# Lecture notes: optimizing a nanobody against a PadR family transcriptional regulator

Target, the PadR family transcriptional regulator from Actinoplanes: MPEPTLLILTALSAQPLHGYGIVQSVLLLSGGEVKLRPGLLFGALDRLDQQGLIAVDREDEVGGRVRRYYRLSDRGAAVLAAQPRPRATVAVRPSLAGGAA

Starting nanobody, numbered sequentially along the chain: EVQLLESGGGLVQAGDSLRLSCAASGRTFSIGLFGWFRQAPGKEREFVAAINYNGSKTYYADSVKGRFTISRDNAKNTVYLQMNSLKPEDTAIYYCAALRITSGGRYYSESSYNYWGQGTQVTVSS

The two are predicted to dock like this:
């Protein structure tokens, strides 16, 4: 699975997000390395919807402008859970090194 | 990559009803709103009504509230404009339009809409 796609799913795993919220979360999750442009973002969202991995959560309207919020589907959550998660694994400094109590 | 095909226009008398249809095809997931606009002779194109992707939200110009109803059939990917109590002032070419779901577009703004049908003539005689 392409890294931008995986980052989008990860961003949506925490909460539903609108498009700019996804861009910001992907940028943060990638340590500044992945900056999704609008065309790439909406192309990826279209493909993820076709695959059943995301869905529309809701839409709102502010000042005549419509925003769409996306959510992770159950299938999308399962696909994400099957991926390796090196960012979620932090090596804890063993405080038990060499110790026997 | 979205195509819109209007139908249902015609000549009617004041007080009559008419239903317009707009069949949408192509990659419609990217569409946040479908709208109807109209242009009377010698006037600028104006907003009439809009409906969101699943039909849960509708918007109307003040001049048509209570007389026109926008709706959609999600299974057929078709948008309708039911026009009741028609007046000679409703005479216009009616255009179906679609707005991609991007930040910054307003439902009432003609320039926000990305895809347009060819239009269908509605003429209301007195």
């Amino acid at each position: 699975m392409p890294e931008p796609t995986l980052l989008i799913l990860t961003a949506l795993s925490a909460q539903p997000l609108h498009g700019y919220g996804i861009v910001q979360s992907v940028l943060l999750l990638s340590g500044g390395e992945v900056k999704l442009r609008p065309g790439l973002l909406f192309g990826a969202l279209d493909r993820l919807d076709q695959q059943g991995l995301i869905a529309v959560d809701r839409e709102d309207e502010v000042g005549g402008r419509v925003r769409r919020y996306y959510r992770l589907s159950d299938r999308g959550a399962a696909v994400l859970a099957a991926q390796p998660r090196p960012r979620a694994t932090v090596a804890v400094r063993p405080s038990l090194a060499g110790g026997a109590a | 990559e979205v195509q819109l095909l209007e139908s249902g226009g015609g000549l009617v008398q004041a007080g009559d009803s008419l239903r317009l249809s707009c069949a949408a095809s192509g990659r419609t997931f990217s569409i946040g709103l479908f709208g109807w606009f109209r242009q009377a002779p010698g006037k600028e194109r104006e907003f009439v009504a809009a409906i969101n992707y699943n039909g849960s939200k509708t918007y109307y110009a003040d001049s048509v509230k209570g007389r026109f109803t926008i709706s959609r059939d999600n299974a057929k990917n078709t948008v309708y404009l039911q026009m009741n109590s028609l007046k000679p002032e409703d005479t216009a070419i009616y255009y179906c339009a679609a707005l991609r779901i991007t930040s910054g577009g307003r439902y009432y703004s003609e320039s926000s809409y990305n895809y347009w049908g060819q239009g269908t003539q509605v003429t209301v005689s007195s």

Structures and effects on binding alike are a structure prediction model's reasonable guesses; none was measured.

## F29Y/G32D

The first mutant carried two substitutions in CDR1 of the starting design, the first parent. F29 lay against the target's L45, D46, D49, V56 and Y70, and its backbone hydrogen-bonded to R68. G32 only brushed E59 and R68.

Predicted affinity decreased, and the parent was kept. The model gave no reliable placement for either new side chain, so the loss could not be traced to one of them. One possible factor is that D32 brought a negative charge close to the target's E59.

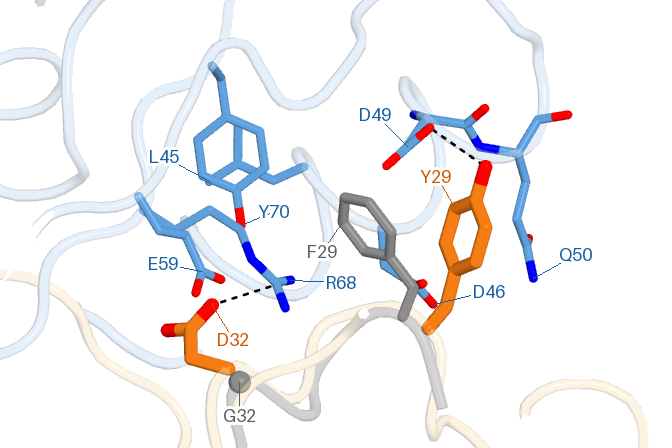
Close-up of F29Y/G32D with the old side chains in gray, the new ones in orange and the target's residues, including L45, D46, D49 and R68, in blue. These views use one predicted model apiece and draw its polar contacts as dashes; the discussion ignores those that don't recur across predictions.

## R27K/N52R

This mutant paired a CDR1 substitution with one in CDR2. R27 packed against the target's D46 and formed a salt bridge with it, while N52 made slight contact with E59.

The mutant came out behind the parent in the prediction and was dropped. Neither K27 nor R52 could be placed with confidence. Charge alone does not explain the result: lysine keeps the positive charge of arginine, and R52 would have put a positive charge near the acidic E59.

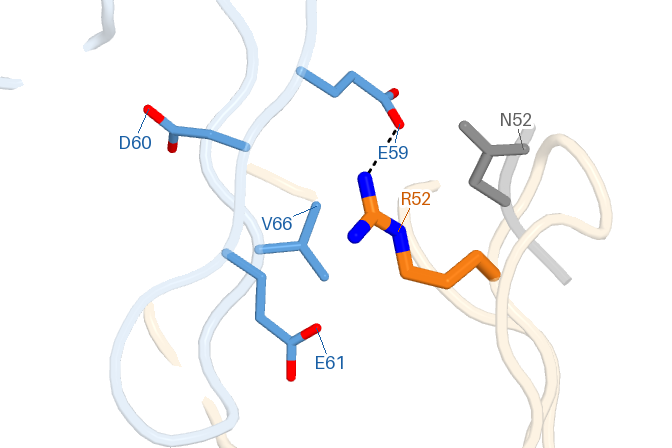
Close-up of N52R, with the target's E59, D60, E61 and V66.

## G105I/R106Y

Here two neighbours in CDR3 changed together. G105 sat lightly by the target's G64, R65 and V66. The side chain of R106 hydrogen-bonded to the backbone of G63 and packed on G64 and R65, though its charge lay close to the like charge of R65.

This was a poorer predicted binder, so the parent stayed. Neither new residue had a dependable position in the model. Isoleucine is far bulkier than glycine and may have crowded the loop, but this mutant alone could not separate the two substitutions.

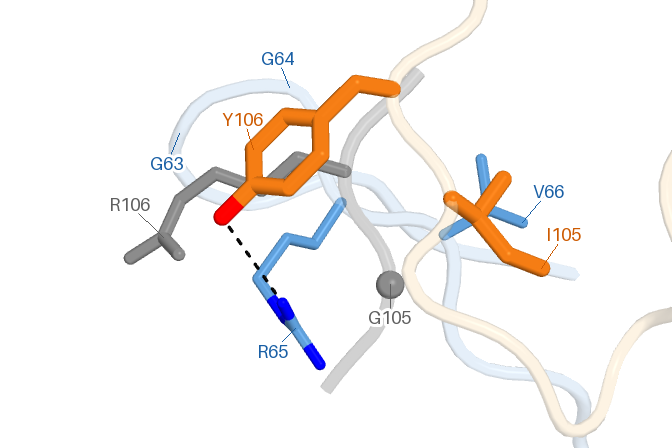
Close-up of R106Y/G105I, with the target's G63, G64, R65 and V66.

## R106Y

The next mutant tested R106Y by itself, with G105 retained. The parent's R106 still had its hydrogen bond to the G63 backbone, its packing on G64 and R65, and its like-charge contact with R65.

Predicted affinity increased, and Y106 entered the parent. Y106 packed on G63, G64 and R65 and hydrogen-bonded to R65. Elsewhere, R27 gained a hydrogen bond to the D46 backbone, a salt bridge with D49 and packing on Q50. Removing the like charge beside R65 may have helped. Set against the previous mutant, the result also suggests that I105 was the harmful half of that pair.

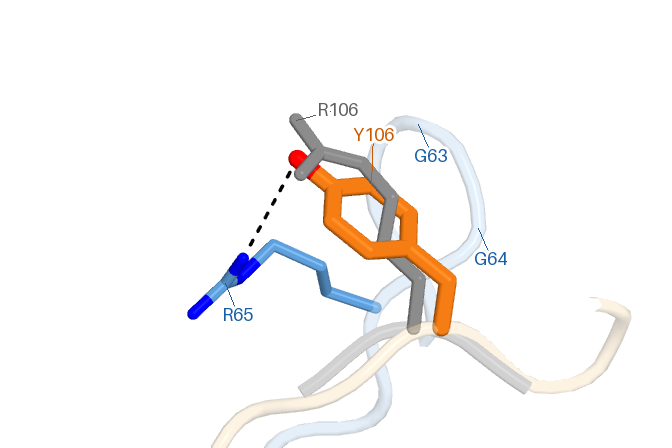
Close-up of R106Y, with the target's G63, G64 and R65.

## T102R/S103Y

Two more CDR3 residues were then replaced. In the parent, T102 packed on the target's F42, and S103 had no lasting contact with the target.

The double mutant was a better predicted binder and became the parent. R102 reached both P38 and F42, whereas Y103 still had no stable contact. F29 gained packing on V56, but R27 lost its packing on D46, and the hydrogen bonds from the G104 backbone and from Y106 to R65 disappeared. The longer R102 side chain probably covered more of the target's surface, although the pair was not separated here.

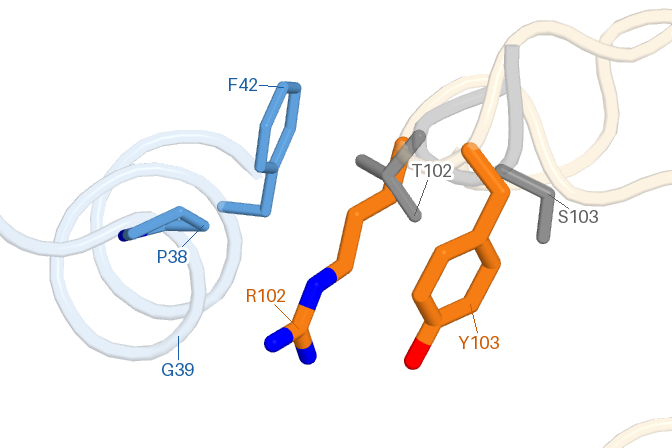
Close-up of T102R/S103Y, with the target's P38, G39 and F42.

## I31L/G32D

Both substitutions fell in CDR1. I31 used its backbone to hydrogen-bond to the target's R68, and G32 grazed E59 and R68.

The mutant fell behind the parent in the prediction and was not carried forward. L31 kept the backbone bond, and D32 stayed only lightly in touch with R68. Y103 gained packing on P38 and F42, and G105 gained a backbone-to-backbone hydrogen bond with V66. Against that, R27 lost its hydrogen bond to the D46 backbone and its salt bridge with D49, and F29 lost its packing on L45. The lost charge pairing at R27 may have outweighed the gains, but neither substitution can be blamed individually.

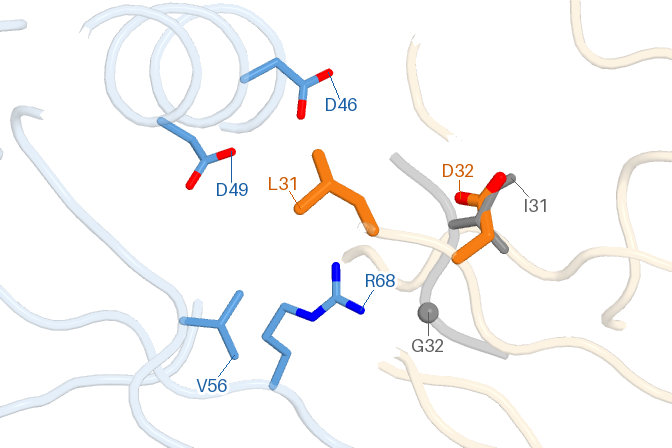
Close-up of I31L/G32D, with the old binder laid onto the new pose and the target's D46, D49, V56 and R68.

## R102K

This single substitution exchanged one positively charged residue for another in CDR3. R102 packed on the target's P38 and F42.

Predicted affinity decreased, and R102 was retained. K102 kept its packing on F42 but lost that on P38. Since the charge was unchanged, the likelier explanation is size: arginine has the larger end group and could cover both residues at once.

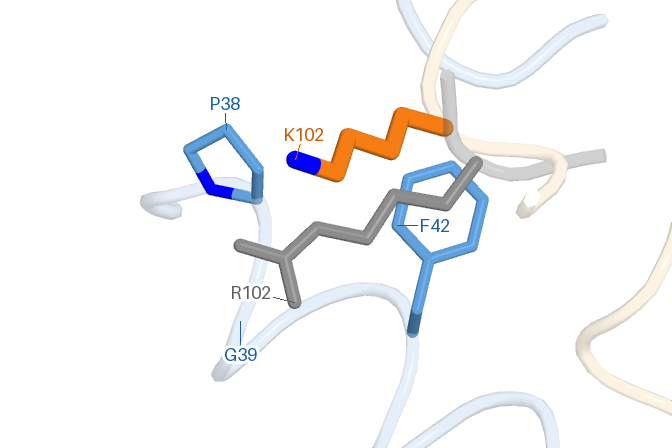
Close-up of R102K, with the target's P38, G39 and F42.

## I31L/Y107R

One substitution lay in CDR1 and the other in CDR3. The I31 backbone hydrogen-bonded to R68. Y107 packed on the target's G64 and shared a backbone-to-backbone hydrogen bond with it.

The mutant was a far poorer predicted binder, and the parent stood. The model could not settle either residue. Y107R removed an aromatic ring and added a positive charge near the target's R65, a plausible source of trouble, but I31L was present too and its share is unknown.

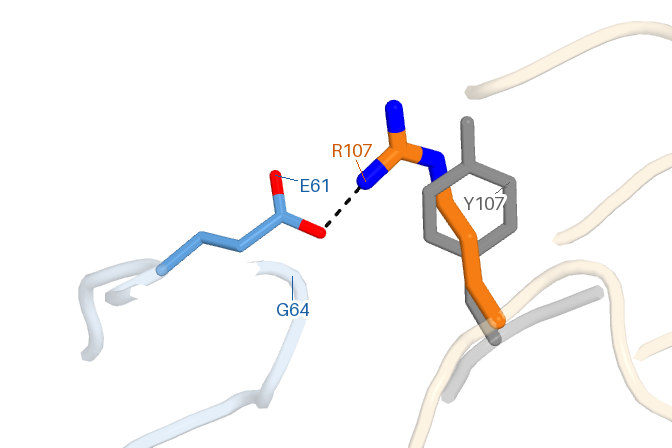
Close-up of Y107R, with the target's E61 and G64.

## G104R

G104 sits in CDR3, near the target's R65. In this parent it made no lasting contact of its own, its earlier backbone bond to R65 having gone when T102R/S103Y came in.

The substitution came out far behind in the prediction and was rejected. R104 had no trustworthy placement. A large, positively charged side chain close to R65 was probably unwelcome, both for its bulk and for its charge.

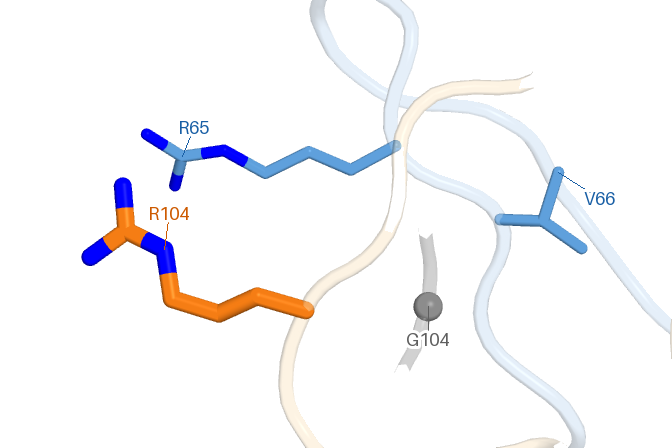
Close-up of G104R, with the target's R65 and V66.

## G32L/R102T

This mutant combined a CDR1 substitution with a return to threonine at 102. G32 touched E59 and R68 only lightly, while R102 packed on P38 and F42.

Predicted affinity decreased sharply, and the parent was unchanged. The whole binder shifted on the target. L32, I31 and R100 now packed on F42, Y53 packed on R68, and T102 packed on P38 and L41 while forming a backbone-to-backbone hydrogen bond with G19. R27, however, lost its salt bridges with D46 and D49 and its hydrogen bond to the D46 backbone. The added hydrophobic contact apparently did not make up for those polar ones.

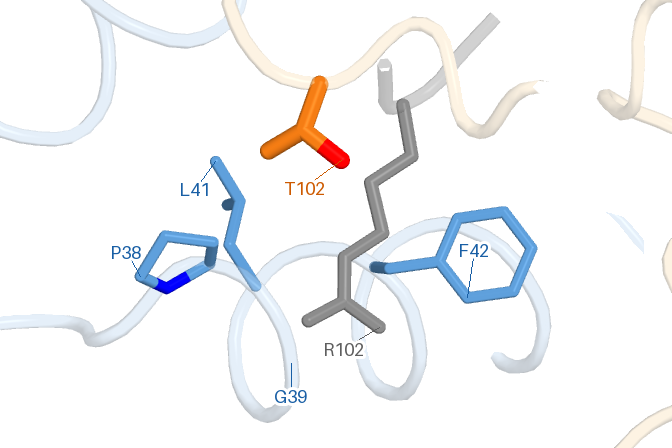
Close-up of R102T, with the target's P38, G39, L41 and F42.

## Y106R

This substitution restored the original arginine at 106, now beside R102 and Y103. The parent's Y106 packed on the target's G63, G64 and R65.

The mutant came out ahead in the prediction and became the parent. R106 regained its side-chain hydrogen bond to the G63 backbone and its packing on G64 and R65, and the G104 backbone again bonded to R65. The like charge near R65 returned as well. Because the opposite exchange had helped earlier, the preference at 106 seems to depend on its neighbours, and the contacts do not fully show how.

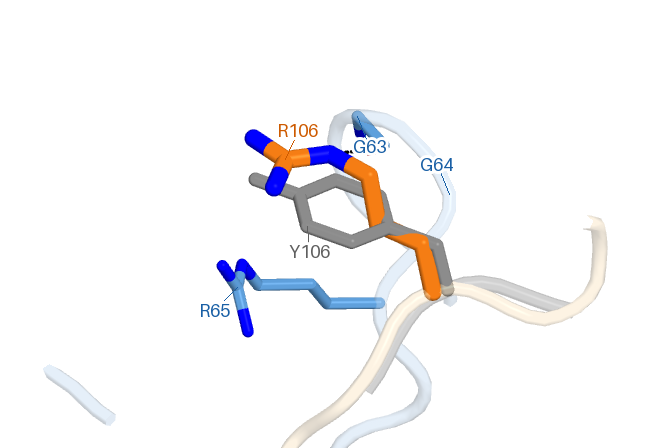
Close-up of Y106R, with the target's G63, G64 and R65.

## Y59H/R102Y

A CDR2 substitution was joined to one in CDR3. Y59 packed on the target's E61, and R102 packed on F42.

This was a much poorer predicted binder, and neither substitution was kept. Both new residues lacked a reliable position. Tyrosine at 102 could in principle pack on F42, so the contacts do not explain the size of the drop or assign it to either residue.

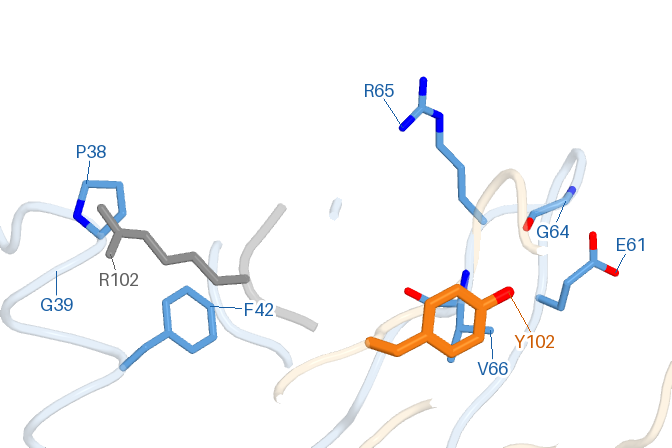
Close-up of R102Y, with the variant laid onto the earlier design's pose and the target's P38, F42, G64 and R65 among the residues drawn.

## R102L/Y107N

Both substitutions were in CDR3. R102 packed on F42, and Y107 held G64 through packing and a backbone-to-backbone hydrogen bond.

Predicted affinity fell heavily, and the parent remained. Neither L102 nor N107 was placed with confidence. Asparagine lacks tyrosine's ring, which may have weakened the packing on G64, but the contribution of L102 could not be separated.

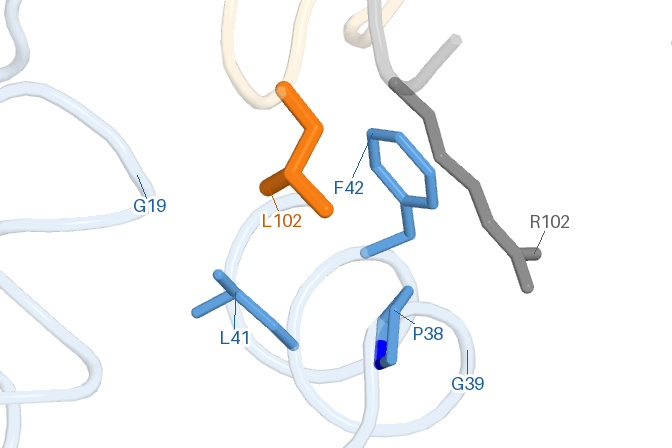
Close-up of R102L, with the target's G19, P38, G39, L41 and F42.

## S30N/Y103S

This mutant changed CDR1 and returned position 103 to serine. S30 had no lasting contact with the target, and Y103 only skimmed R65.

The pair was a better predicted binder and became the parent. The N30 side chain hydrogen-bonded to the backbone of F42 and packed on that residue, while S103 made no stable contact. The new contacts at N30 are the likelier source of the gain, though the two substitutions were never tested apart.

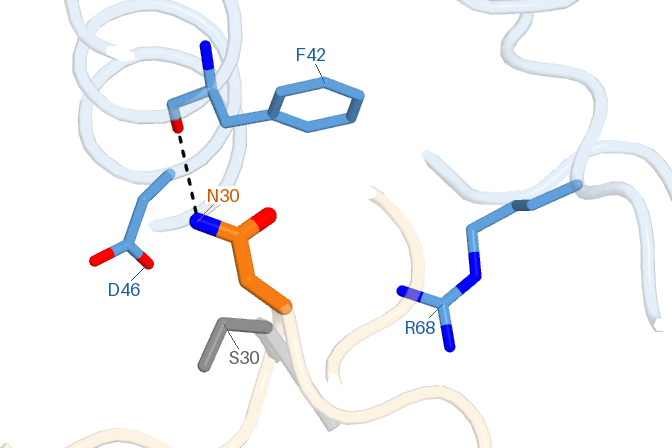
Close-up of S30N, with the target's F42, D46 and R68.

## Y107S

Position 107 was now changed alone. Y107 packed on the target's G64 and shared a backbone-to-backbone hydrogen bond with it.

The mutant came out far behind in the prediction, and Y107 was kept. S107 had no lasting contact with the target. R106 also lost its packing on G64, and R27 lost its hydrogen bond to the D46 backbone. Serine is probably too small to fill the place of the tyrosine ring.

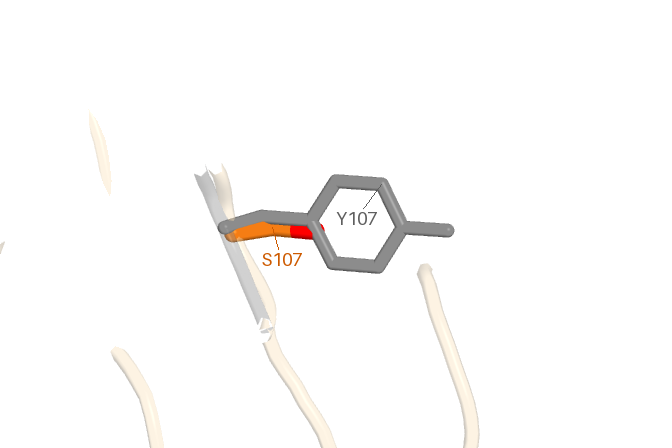
Close-up of Y107S, with the old binder laid onto the new pose; no target residue is close enough to be drawn.

## R106Y beside N30, R102 and S103

The exchange of arginine for tyrosine was repeated in the current parent. R106 hydrogen-bonded to the G63 backbone and packed on G64 and R65, with its charge near that of R65.

Predicted affinity decreased this time, and R106 stayed. Y106 packed on G63, G64 and R65 but lost the side-chain hydrogen bond to G63. That loss may have mattered, yet the same bond was given up when R106Y improved the starting design, so context must also play a part.

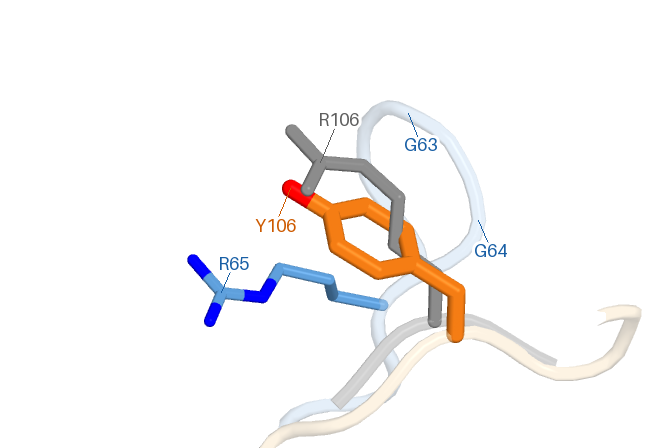
Close-up of R106Y, with the target's G63, G64 and R65.

## R27P

This substitution replaced the charged CDR1 residue R27. Its side chain formed salt bridges with the target's D46 and D49, hydrogen-bonded to the D46 backbone and packed on Q50.

The mutant was a far poorer predicted binder, and R27 was retained. P27 kept only a faint contact with D46. Proline has no charge to offer the two aspartates, which probably accounts for much of the loss.

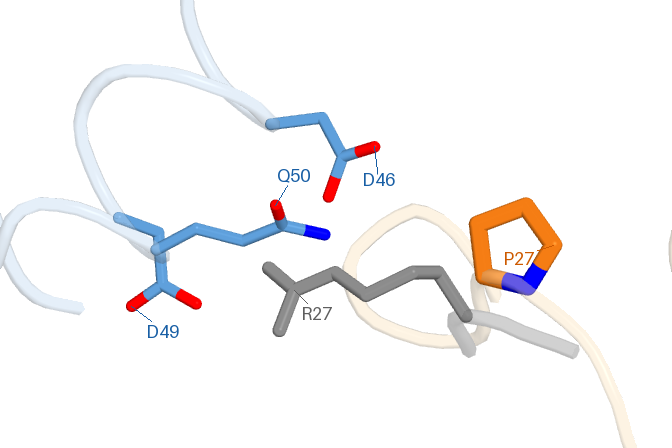
Close-up of R27P, with the target's D46, D49 and Q50.

## The best design

The overall best was the S30N/Y103S mutant. It differed from the starting design only by S30N and T102R, since positions 103 and 106 had returned to their original residues. Its predicted affinity was far higher than that of the starting design, and its interface was modelled with confidence.

Best design: EVQLLESGGGLVQAGDSLRLSCAASGRTFNIGLFGWFRQAPGKEREFVAAINYNGSKTYYADSVKGRFTISRDNAKNTVYLQMNSLKPEDTAIYYCAALRIRSGGRYYSESSYNYWGQGTQVTVSS

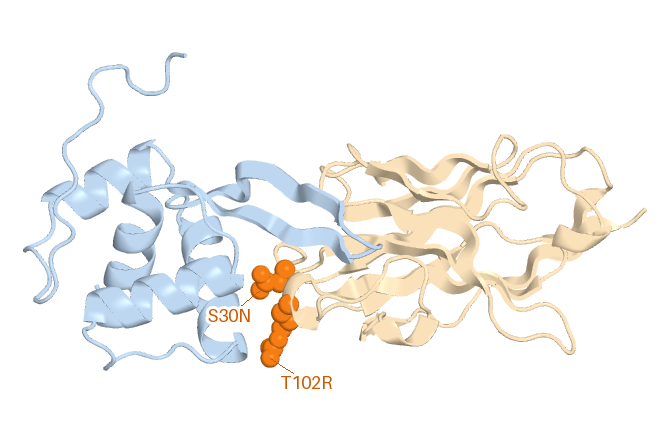
The whole final complex, with the target in pale blue, the binder in pale orange and the side chains that differ from the start as orange spheres.

## What this target wants from a binder

The predictions favored a positive charge at binder position 27, facing the target's D46 and D49. Proline there cost a great deal; lysine was tried only alongside N52R, so it remains an open question. Next to it, F29 supplied an aromatic side chain for L45, V56 and Y70, and N30 added a polar contact with the backbone of F42. Glycine was the safer choice at 32, since every mutant with aspartate or leucine there fell, though always with a second substitution.

In CDR3, the predictions favored a long arginine at 102 to cover P38 and F42. Lysine alone was worse, and the mutants with threonine, tyrosine or leucine there did much worse in combination with other changes. Tyrosine was favored at 107, against G64: serine alone was far worse, and arginine and asparagine fell in pairs. Position 106 accepted arginine or tyrosine depending on its neighbours, with arginine preferred beside R102.

The main things to avoid were bulk at the CDR3 glycines, clearest for arginine at 104 and suggested for isoleucine at 105, and any exchange that gives up the charge pairing at R27 for extra hydrophobic contact.